Biochemist: The target is a RING-type E3 ubiquitin transferase from rosids: MANATPPGSSLGLDPNAINNLPIILHTKGEETECCICLGVFEDEEMVKVLPQCNHIYHSQCVDKWLGSQSSCPLCRACLNPFTSPLL

The starting minibinder is: SARARLLARIVTKNKEITRIAADRLEIVKTQKFSKKELRSYLKDFEQAQKNVEKNYGKYASDKKVKKEMDAFNRVIDEAVRDVKKLIAQ

Modelled complex:
Amino acid sequence: MANATPPGSSLGLDPNAINNLPIILHTKGEETECCICLGVFEDEEMVKVLPQCNHIYHSQCVDKWLGSQSSCPLCRACLNPFTSPLL
Amino acid sequence: SARARLLARIVTKNKEITRIAADRLEIVKTQKFSKKELRSYLKDFEQAQKNVEKNYGKYASDKKVKKEMDAFNRVIDEAVRDVKKLIAQ
Repeated sequence: MANATPPGSSLGLDPNAINNLPIILHTKGEETECCICLGVFEDEEMVKVLPQCNHIYHSQCVDKWLGSQSSCPLCRACLNPFTSPLL
Repeated sequence: SARARLLARIVTKNKEITRIAADRLEIVKTQKFSKKELRSYLKDFEQAQKNVEKNYGKYASDKKVKKEMDAFNRVIDEAVRDVKKLIAQ
């Protein structure tokens, strides 16, 4: 089911691929903030992981980004639309 | 030293977030968004500017950190201006 995000651009991931990206509980470590919004991750907060590079973001932040771009904001590693990041 | 390593990490982080902000601005300028979505981006840019001060403002006495925070703020100022223009169209 499509969510409220805008239709994906030709550069972004499709909504199903975005929704299937892994989510983990944030634990204390070196990464303490989302690079997109610069907001601090709370302890035990659910964060989305980009599987090739393992960079983490708030789900709402990276979902908006991935609707328009199919690459990691930090390292630009490509999340290829033809090979699901989860598979 | 531990402080020197911390400041170097903050410099690197500020370079990274500046590039990400510039990439977000490019997305906003080159792709089609409704006025509702543009207002959402505007709020995001304004909040990011507040967050960089909250997270790193106490390190701005270091000249390299200050330089990179200023670069970030210049990109955000441009982004706020450009998104406001797009909303007004």

Structural biologist: Every structure and binding outcome here is predicted, not measured.

Biochemist: What happens to binding if we go with Y41F+A48S+N51D?

Structural biologist: Predicted binding gets much weaker. Originally, binder Y41 rests against target K64, A48 grazes target C37 and L38, and N51 hydrogen-bonds to that cysteine's backbone. The variant has no reliable placement. Aspartate lacks asparagine's hydrogen-bond donor, which may matter, but the mutations aren't separated.

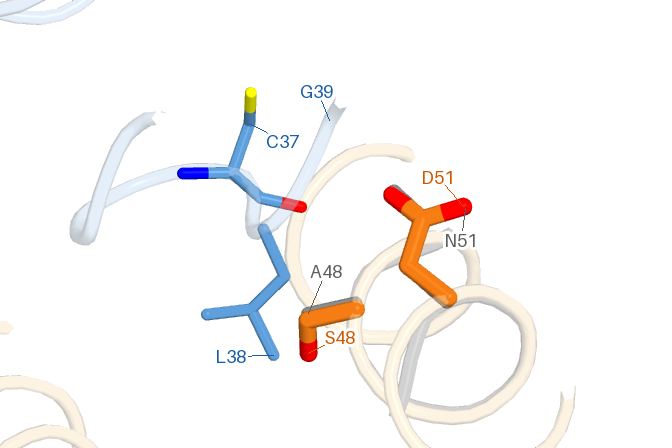
N51D+A48S overlaid on the earlier pose, with old side chains gray, new ones orange, and target C37, L38 and G39 blue. The close-ups each come from a single predicted structure, whose polar contacts are dashed; the text follows the consensus of the predictions, so the two can differ.

Biochemist: Describe how I17E binds compared with the current lead, still the starting design.

Structural biologist: It is predicted to bind far more weakly. Binder I17, in helix 1, lies against target L38; with glutamate, no convincing complex emerges. A charge probably suits that greasy spot poorly.

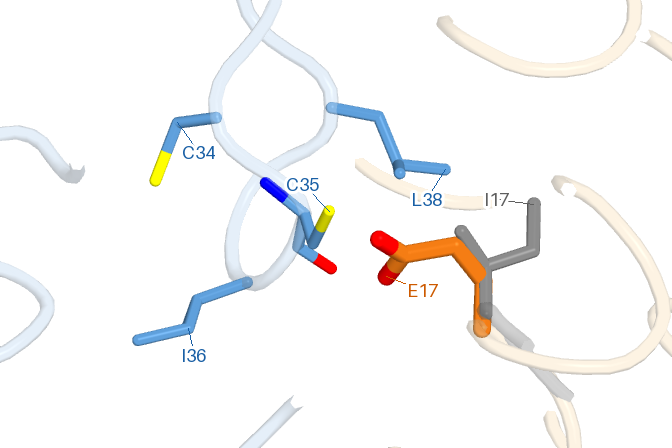
I17E overlaid on the earlier pose, near target C35, I36 and L38.

Biochemist: If we swap in E16W+I27L+E37W, does the binder hold on any differently?

Structural biologist: Yes, its predicted hold weakens. Binder positions 16 and 27 keep their partners, and position 37 newly reaches target K64. Binder K13 gains contacts with target E33 and C35, while binder Q31 loses some with target S68. No single mutation can be blamed.

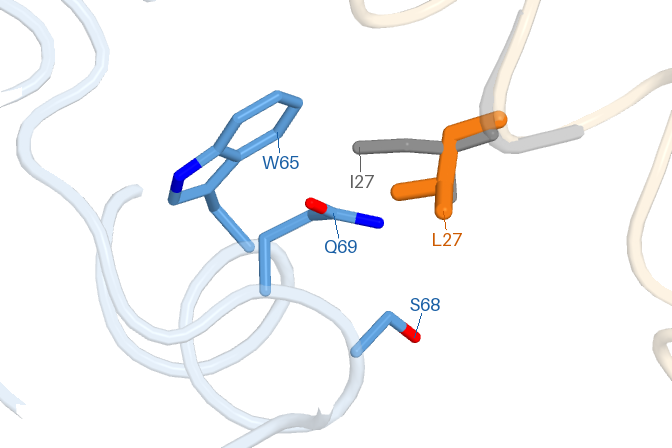
I27L beside target W65, S68 and Q69.

Biochemist: What happens with K13N?

Structural biologist: Predicted binding falls sharply. Binder K13, in helix 1, only brushes target E31 and E33, yet the variant cannot be placed reliably. Perhaps lysine's attraction to those acidic residues matters even without close contact.

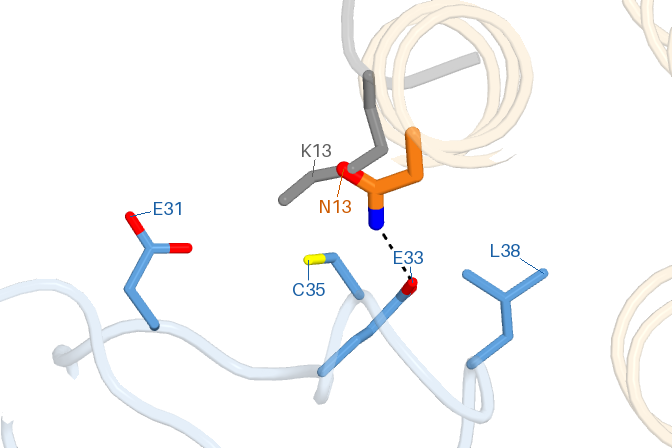
K13N near target E31, E33, C35 and L38.

Biochemist: How does D23E compare with the current lead?

Structural biologist: It binds more weakly in the prediction. Either side chain on helix 1 touches target W65 and forms a salt bridge with target R76, so the contacts don't explain the loss.

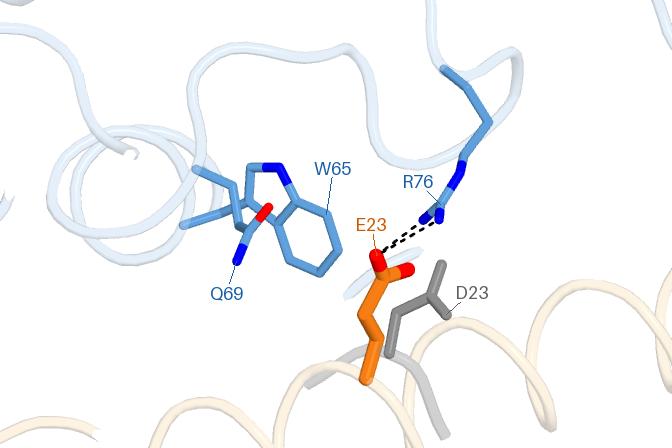
D23E beside target W65, Q69 and R76.

Biochemist: Does I20L+R24K+I27L change the binder's hold?

Structural biologist: Yes, it is expected to loosen greatly. In helix 1, I20 meets target C35, P73 and L74, R24 hydrogen-bonds to target I36's backbone, and I27 covers target W65, S68 and Q69. Together these conservative mutations leave no dependable pose, suggesting that shape matters here.

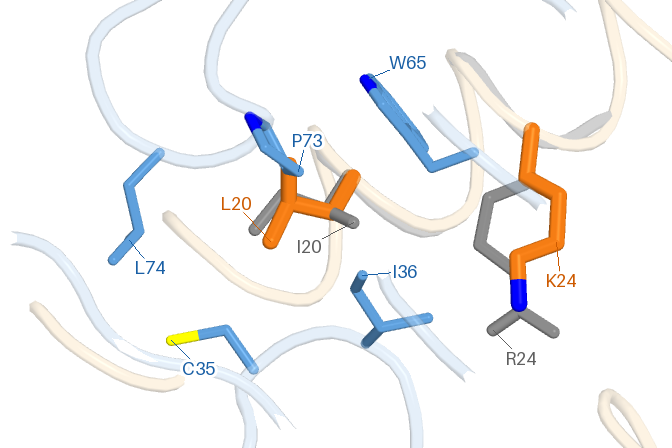
I20L+R24K overlaid on the earlier pose, near target C35, I36, W65, P73 and L74.

Biochemist: What if we go with I17M?

Structural biologist: Computed binding gets weaker. Methionine still touches target L38, and binder K13 gains target C35, but binder N55 loses its hydrogen bond to target E33. Branched isoleucine may fit better than a flexible hydrophobic chain.

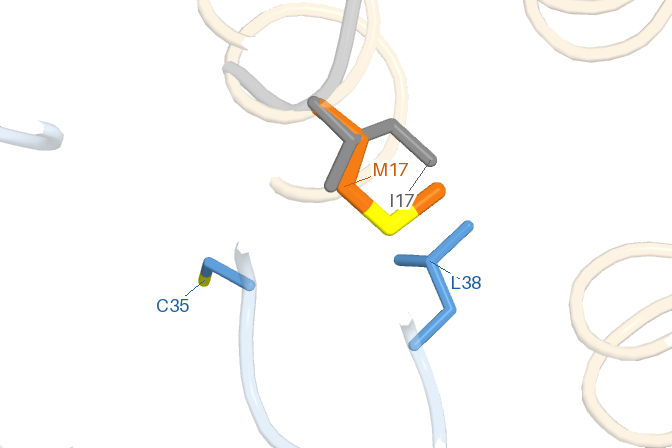
I17M beside target C35 and L38.

Biochemist: Describe how R19Q binds relative to the current lead.

Structural biologist: About equally, by prediction. Binder R19, in helix 1, hydrogen-bonds to the backbone of target P73 and L74 but sits near positively charged target R76. Glutamine gives up both the bonds and the repulsion, which may cancel out.

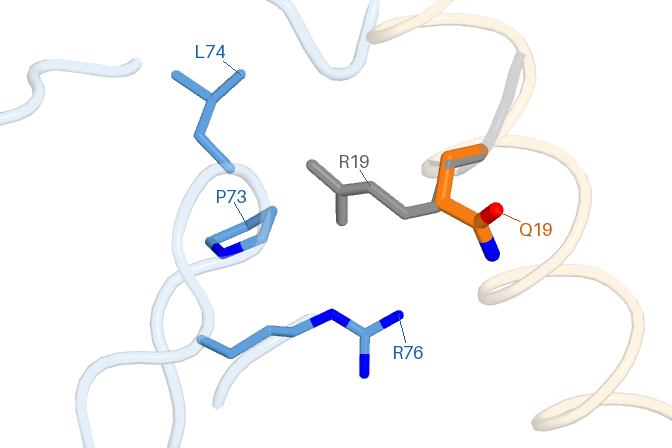
R19Q near target P73, L74 and R76.

Biochemist: With R9Q+I20F+F72I, does it hold on differently?

Structural biologist: Yes, the modelled hold is far weaker. Binder position 9 has no steady contact either way. Phenylalanine 20 trades target C35 and L74 for I36 and W65, while position 72, in helix 3, loses target L38. Binder R19, D23 and R24 also lose contacts, possibly through crowding, though no mutation is isolated.

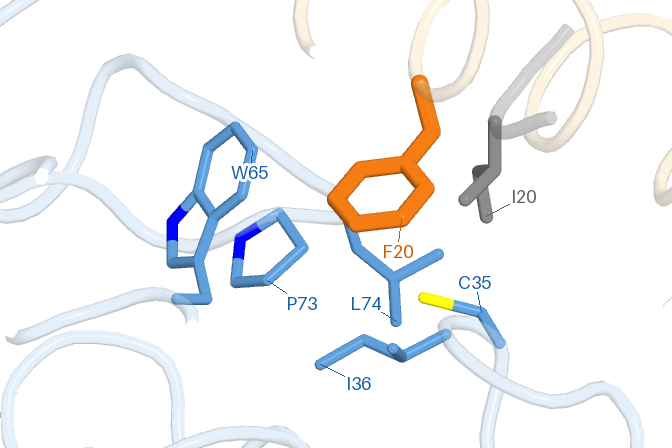
I20F among target C35, I36, W65, P73 and L74.

Biochemist: What happens to binding with V52W?

Structural biologist: It is predicted to improve, and this variant becomes the current lead. Both valine and tryptophan, on helix 2, contact target L38. The broad ring may bury that leucine more fully.

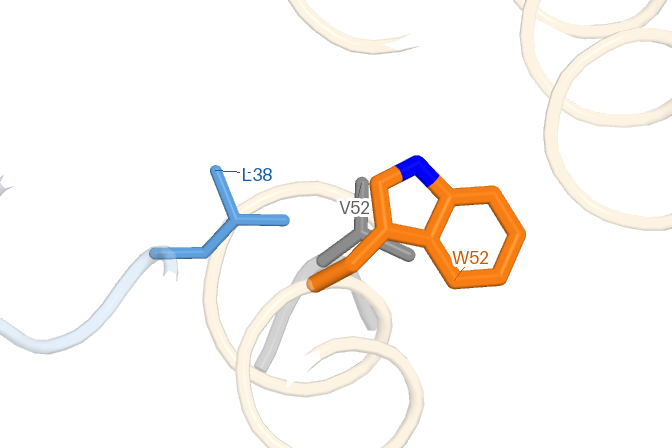
V52W beside target L38.

Biochemist: How does adding R19K compare with that lead?

Structural biologist: Modelled binding is weaker. Lysine loses the backbone hydrogen bonds to target P73 and L74 while staying near target R76. Unlike glutamine, it presumably keeps the repulsion after the compensating bonds are gone.

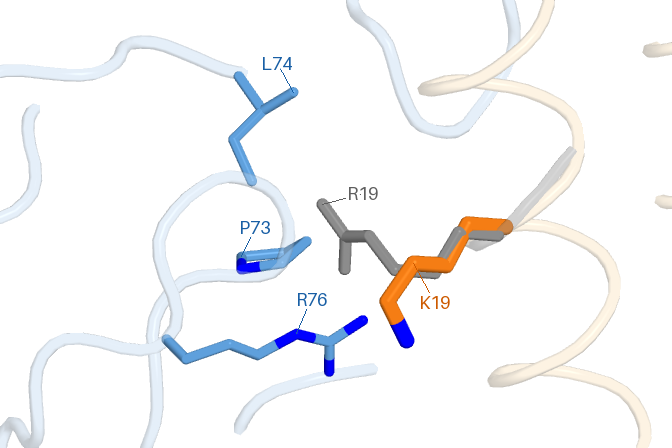
R19K near target P73, L74 and R76.

Biochemist: If we swap in S40A, does the hold change?

Structural biologist: Yes, it is predicted to loosen. Binder S40, in helix 2, hydrogen-bonds to target K64. Alanine hardly reaches that lysine, and the missing hydroxyl may be the cost.

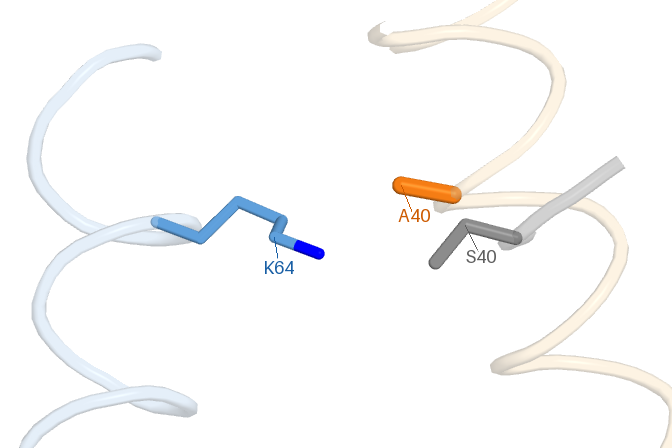
S40A beside target K64.

Biochemist: What does D23W+I27V+Q31R do to binding?

Structural biologist: It gets much weaker in the prediction. Tryptophan 23 touches more of the target but forfeits the salt bridge to target R76. Valine 27 retains only target Q69, and binder loop position 31 exchanges hydrogen bonds with target S68 for contact with target L11. Any of these could contribute.

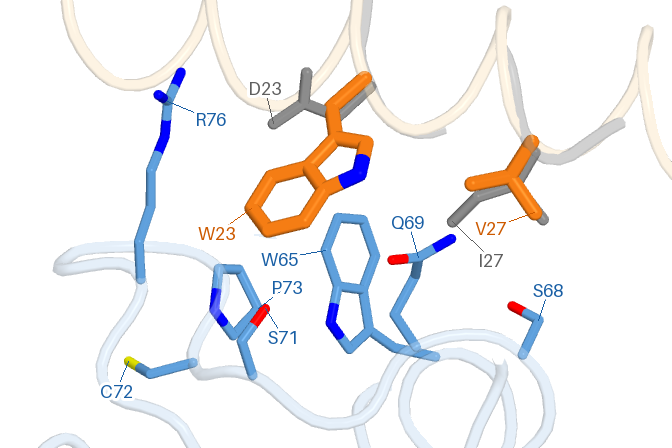
D23W+I27V near target W65, S68, Q69, P73 and R76.

Biochemist: Describe how R24I+W52H+E53L binds against the current lead.

Structural biologist: It is predicted to bind more tightly, so all three mutations carry forward. Binder position 24 gives up target I36 but keeps W65, histidine 52 still meets target L38, and position 53 remains without a steady partner. Binder I17 gains target C35, while binder Q31 loses some contact with target S68. Isoleucine may suit the target's tryptophan, but the credit belongs to the combination.

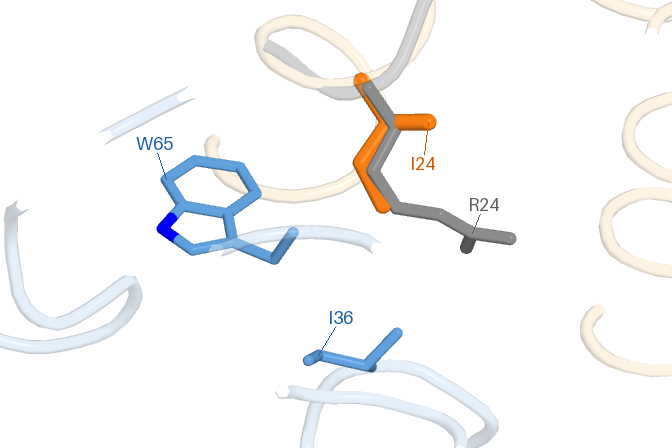
R24I beside target I36 and W65.

Biochemist: Does adding R19G+I20V+A48F alter the grip?

Structural biologist: Yes, the computed grip is far weaker. Glycine 19 loses the bonds to the target backbone, and valine 20 gives up target C35 and L74 while gaining I36. Phenylalanine 48 settles against target I36 and C37. Lost contacts or glycine's helix-destabilizing tendency could be responsible.

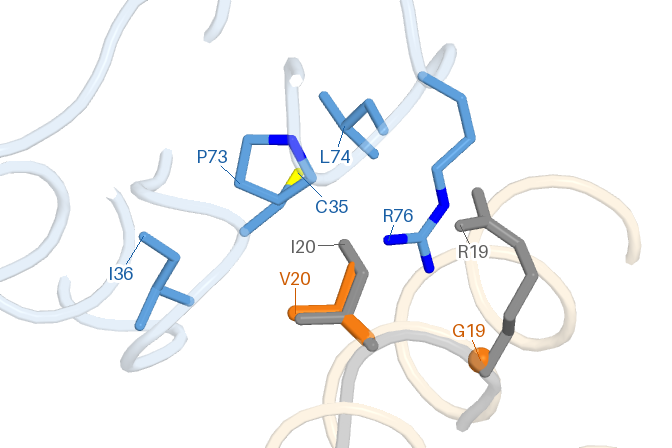
I20V+R19G near target C35, I36, P73, L74 and R76.

Biochemist: What happens if we go with E16D+I27D+N55Y?

Structural biologist: Expected binding drops steeply. Binder position 16 keeps target L74, but aspartate 27 leaves target W65 and only skims S68 and Q69. Tyrosine 55 touches target V40 instead of hydrogen-bonding to target E33 and L38's backbone. Either loss might matter.

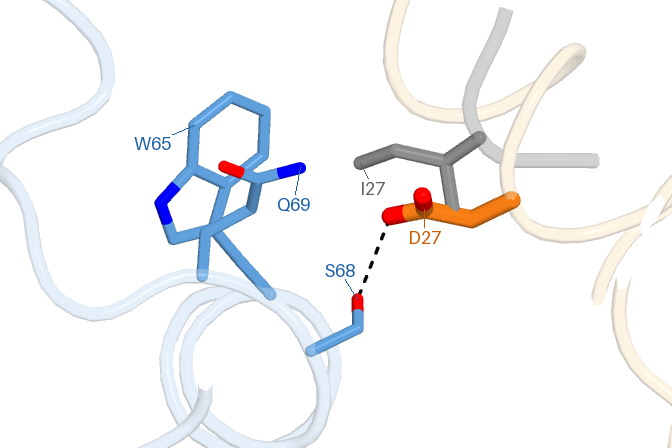
I27D near target W65, S68 and Q69.

Biochemist: How does S40T compare with the current lead?

Structural biologist: Predicted binding is about the same. The hydrogen bond to target K64 disappears, as with alanine, so that bond alone can't explain both trials. Here binder Q31 regains a bond to target S68's backbone, which may compensate.

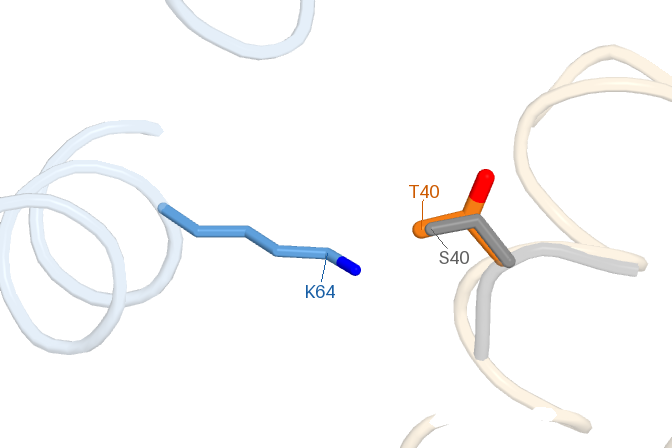
S40T beside target K64.

Biochemist: If we swap in Y41T, does it hold on differently?

Structural biologist: Yes, far more loosely in the prediction. Binder Y41, in helix 2, lies against target K64, whereas threonine makes no lasting contact. It is probably too short to support the lysine's hydrocarbon stem.

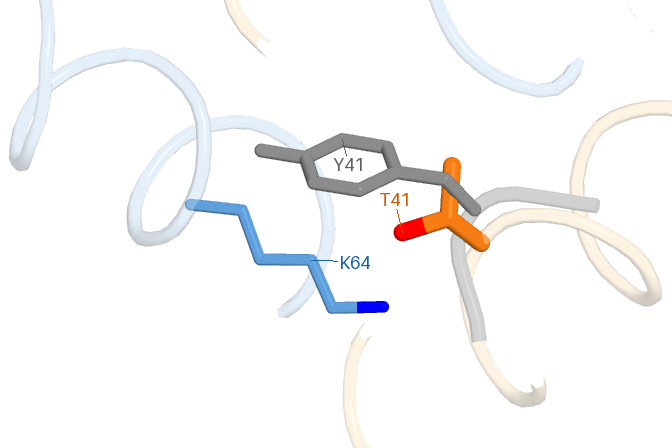
Y41T near target K64.

Biochemist: What happens with E37L+N51D+H52Y?

Structural biologist: Predicted binding gets much weaker. Leucine 37 merely grazes target K64. Binder positions 51 and 52 keep target L38, but the hydrogen bond from 51 to target C37's backbone goes, and binder I17 loses target C35. Both trials containing N51D fare badly, though neither isolates it.

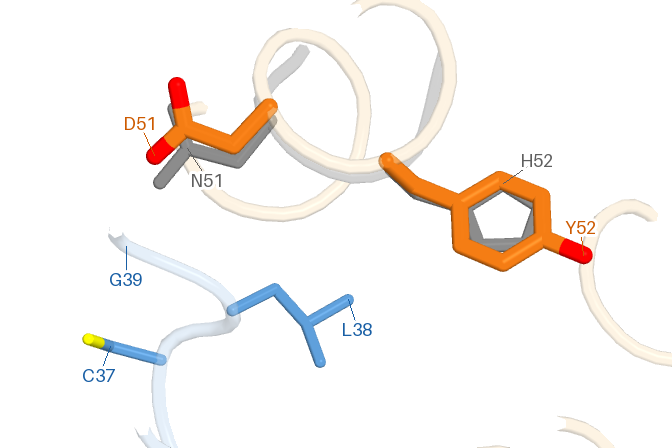
N51D+H52Y beside target C37, L38 and G39.

Biochemist: Which design comes out best overall?

Structural biologist: The one carrying R24I+V52H+E53L relative to the start, reached by way of V52W. It is predicted to bind far better than the starting design, with a confidently modelled interface.

Its sequence is: SARARLLARIVTKNKEITRIAADILEIVKTQKFSKKELRSYLKDFEQAQKNHLKNYGKYASDKKVKKEMDAFNRVIDEAVRDVKKLIAQ

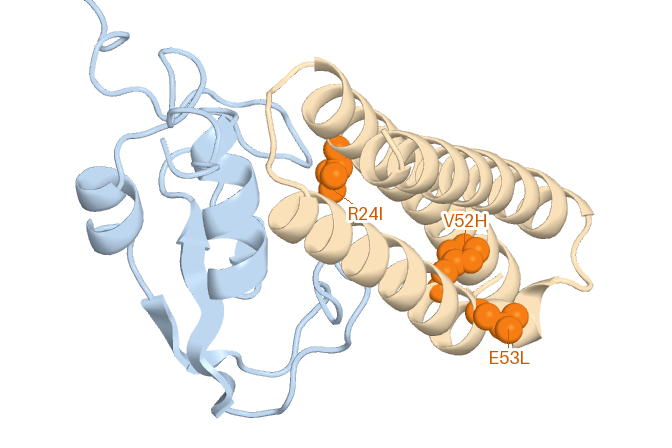
The final complex, with the target pale blue, the binder pale orange and side chains differing from the start as orange spheres.

Biochemist: So what does this target want from a binder?

Structural biologist: The predictions favor well-fitted hydrophobic side chains along helix 1: I17 against target C35 and L38, I20 against target C35, P73 and L74, and I24 and I27 against target W65. Target L38 also meets binder F72 and position 52, where tryptophan helps alone and histidine belongs to the best combination.

Around that core, they favor polar partners: binder D23 for target R76, N51 for target C37's backbone, N55 and Y56 for target E33, and Q31 for target S68. Target K64 is met by aromatic Y41, acidic D44 and a small hydroxyl-bearing residue at 40, and binder K13 is best kept.

They disfavor glutamate or methionine at 17, lysine at 19, glutamate at 23, alanine at 40 and threonine at 41. Replacing binder I20, I27 or N51 also looks risky, though that evidence comes only from combined mutations.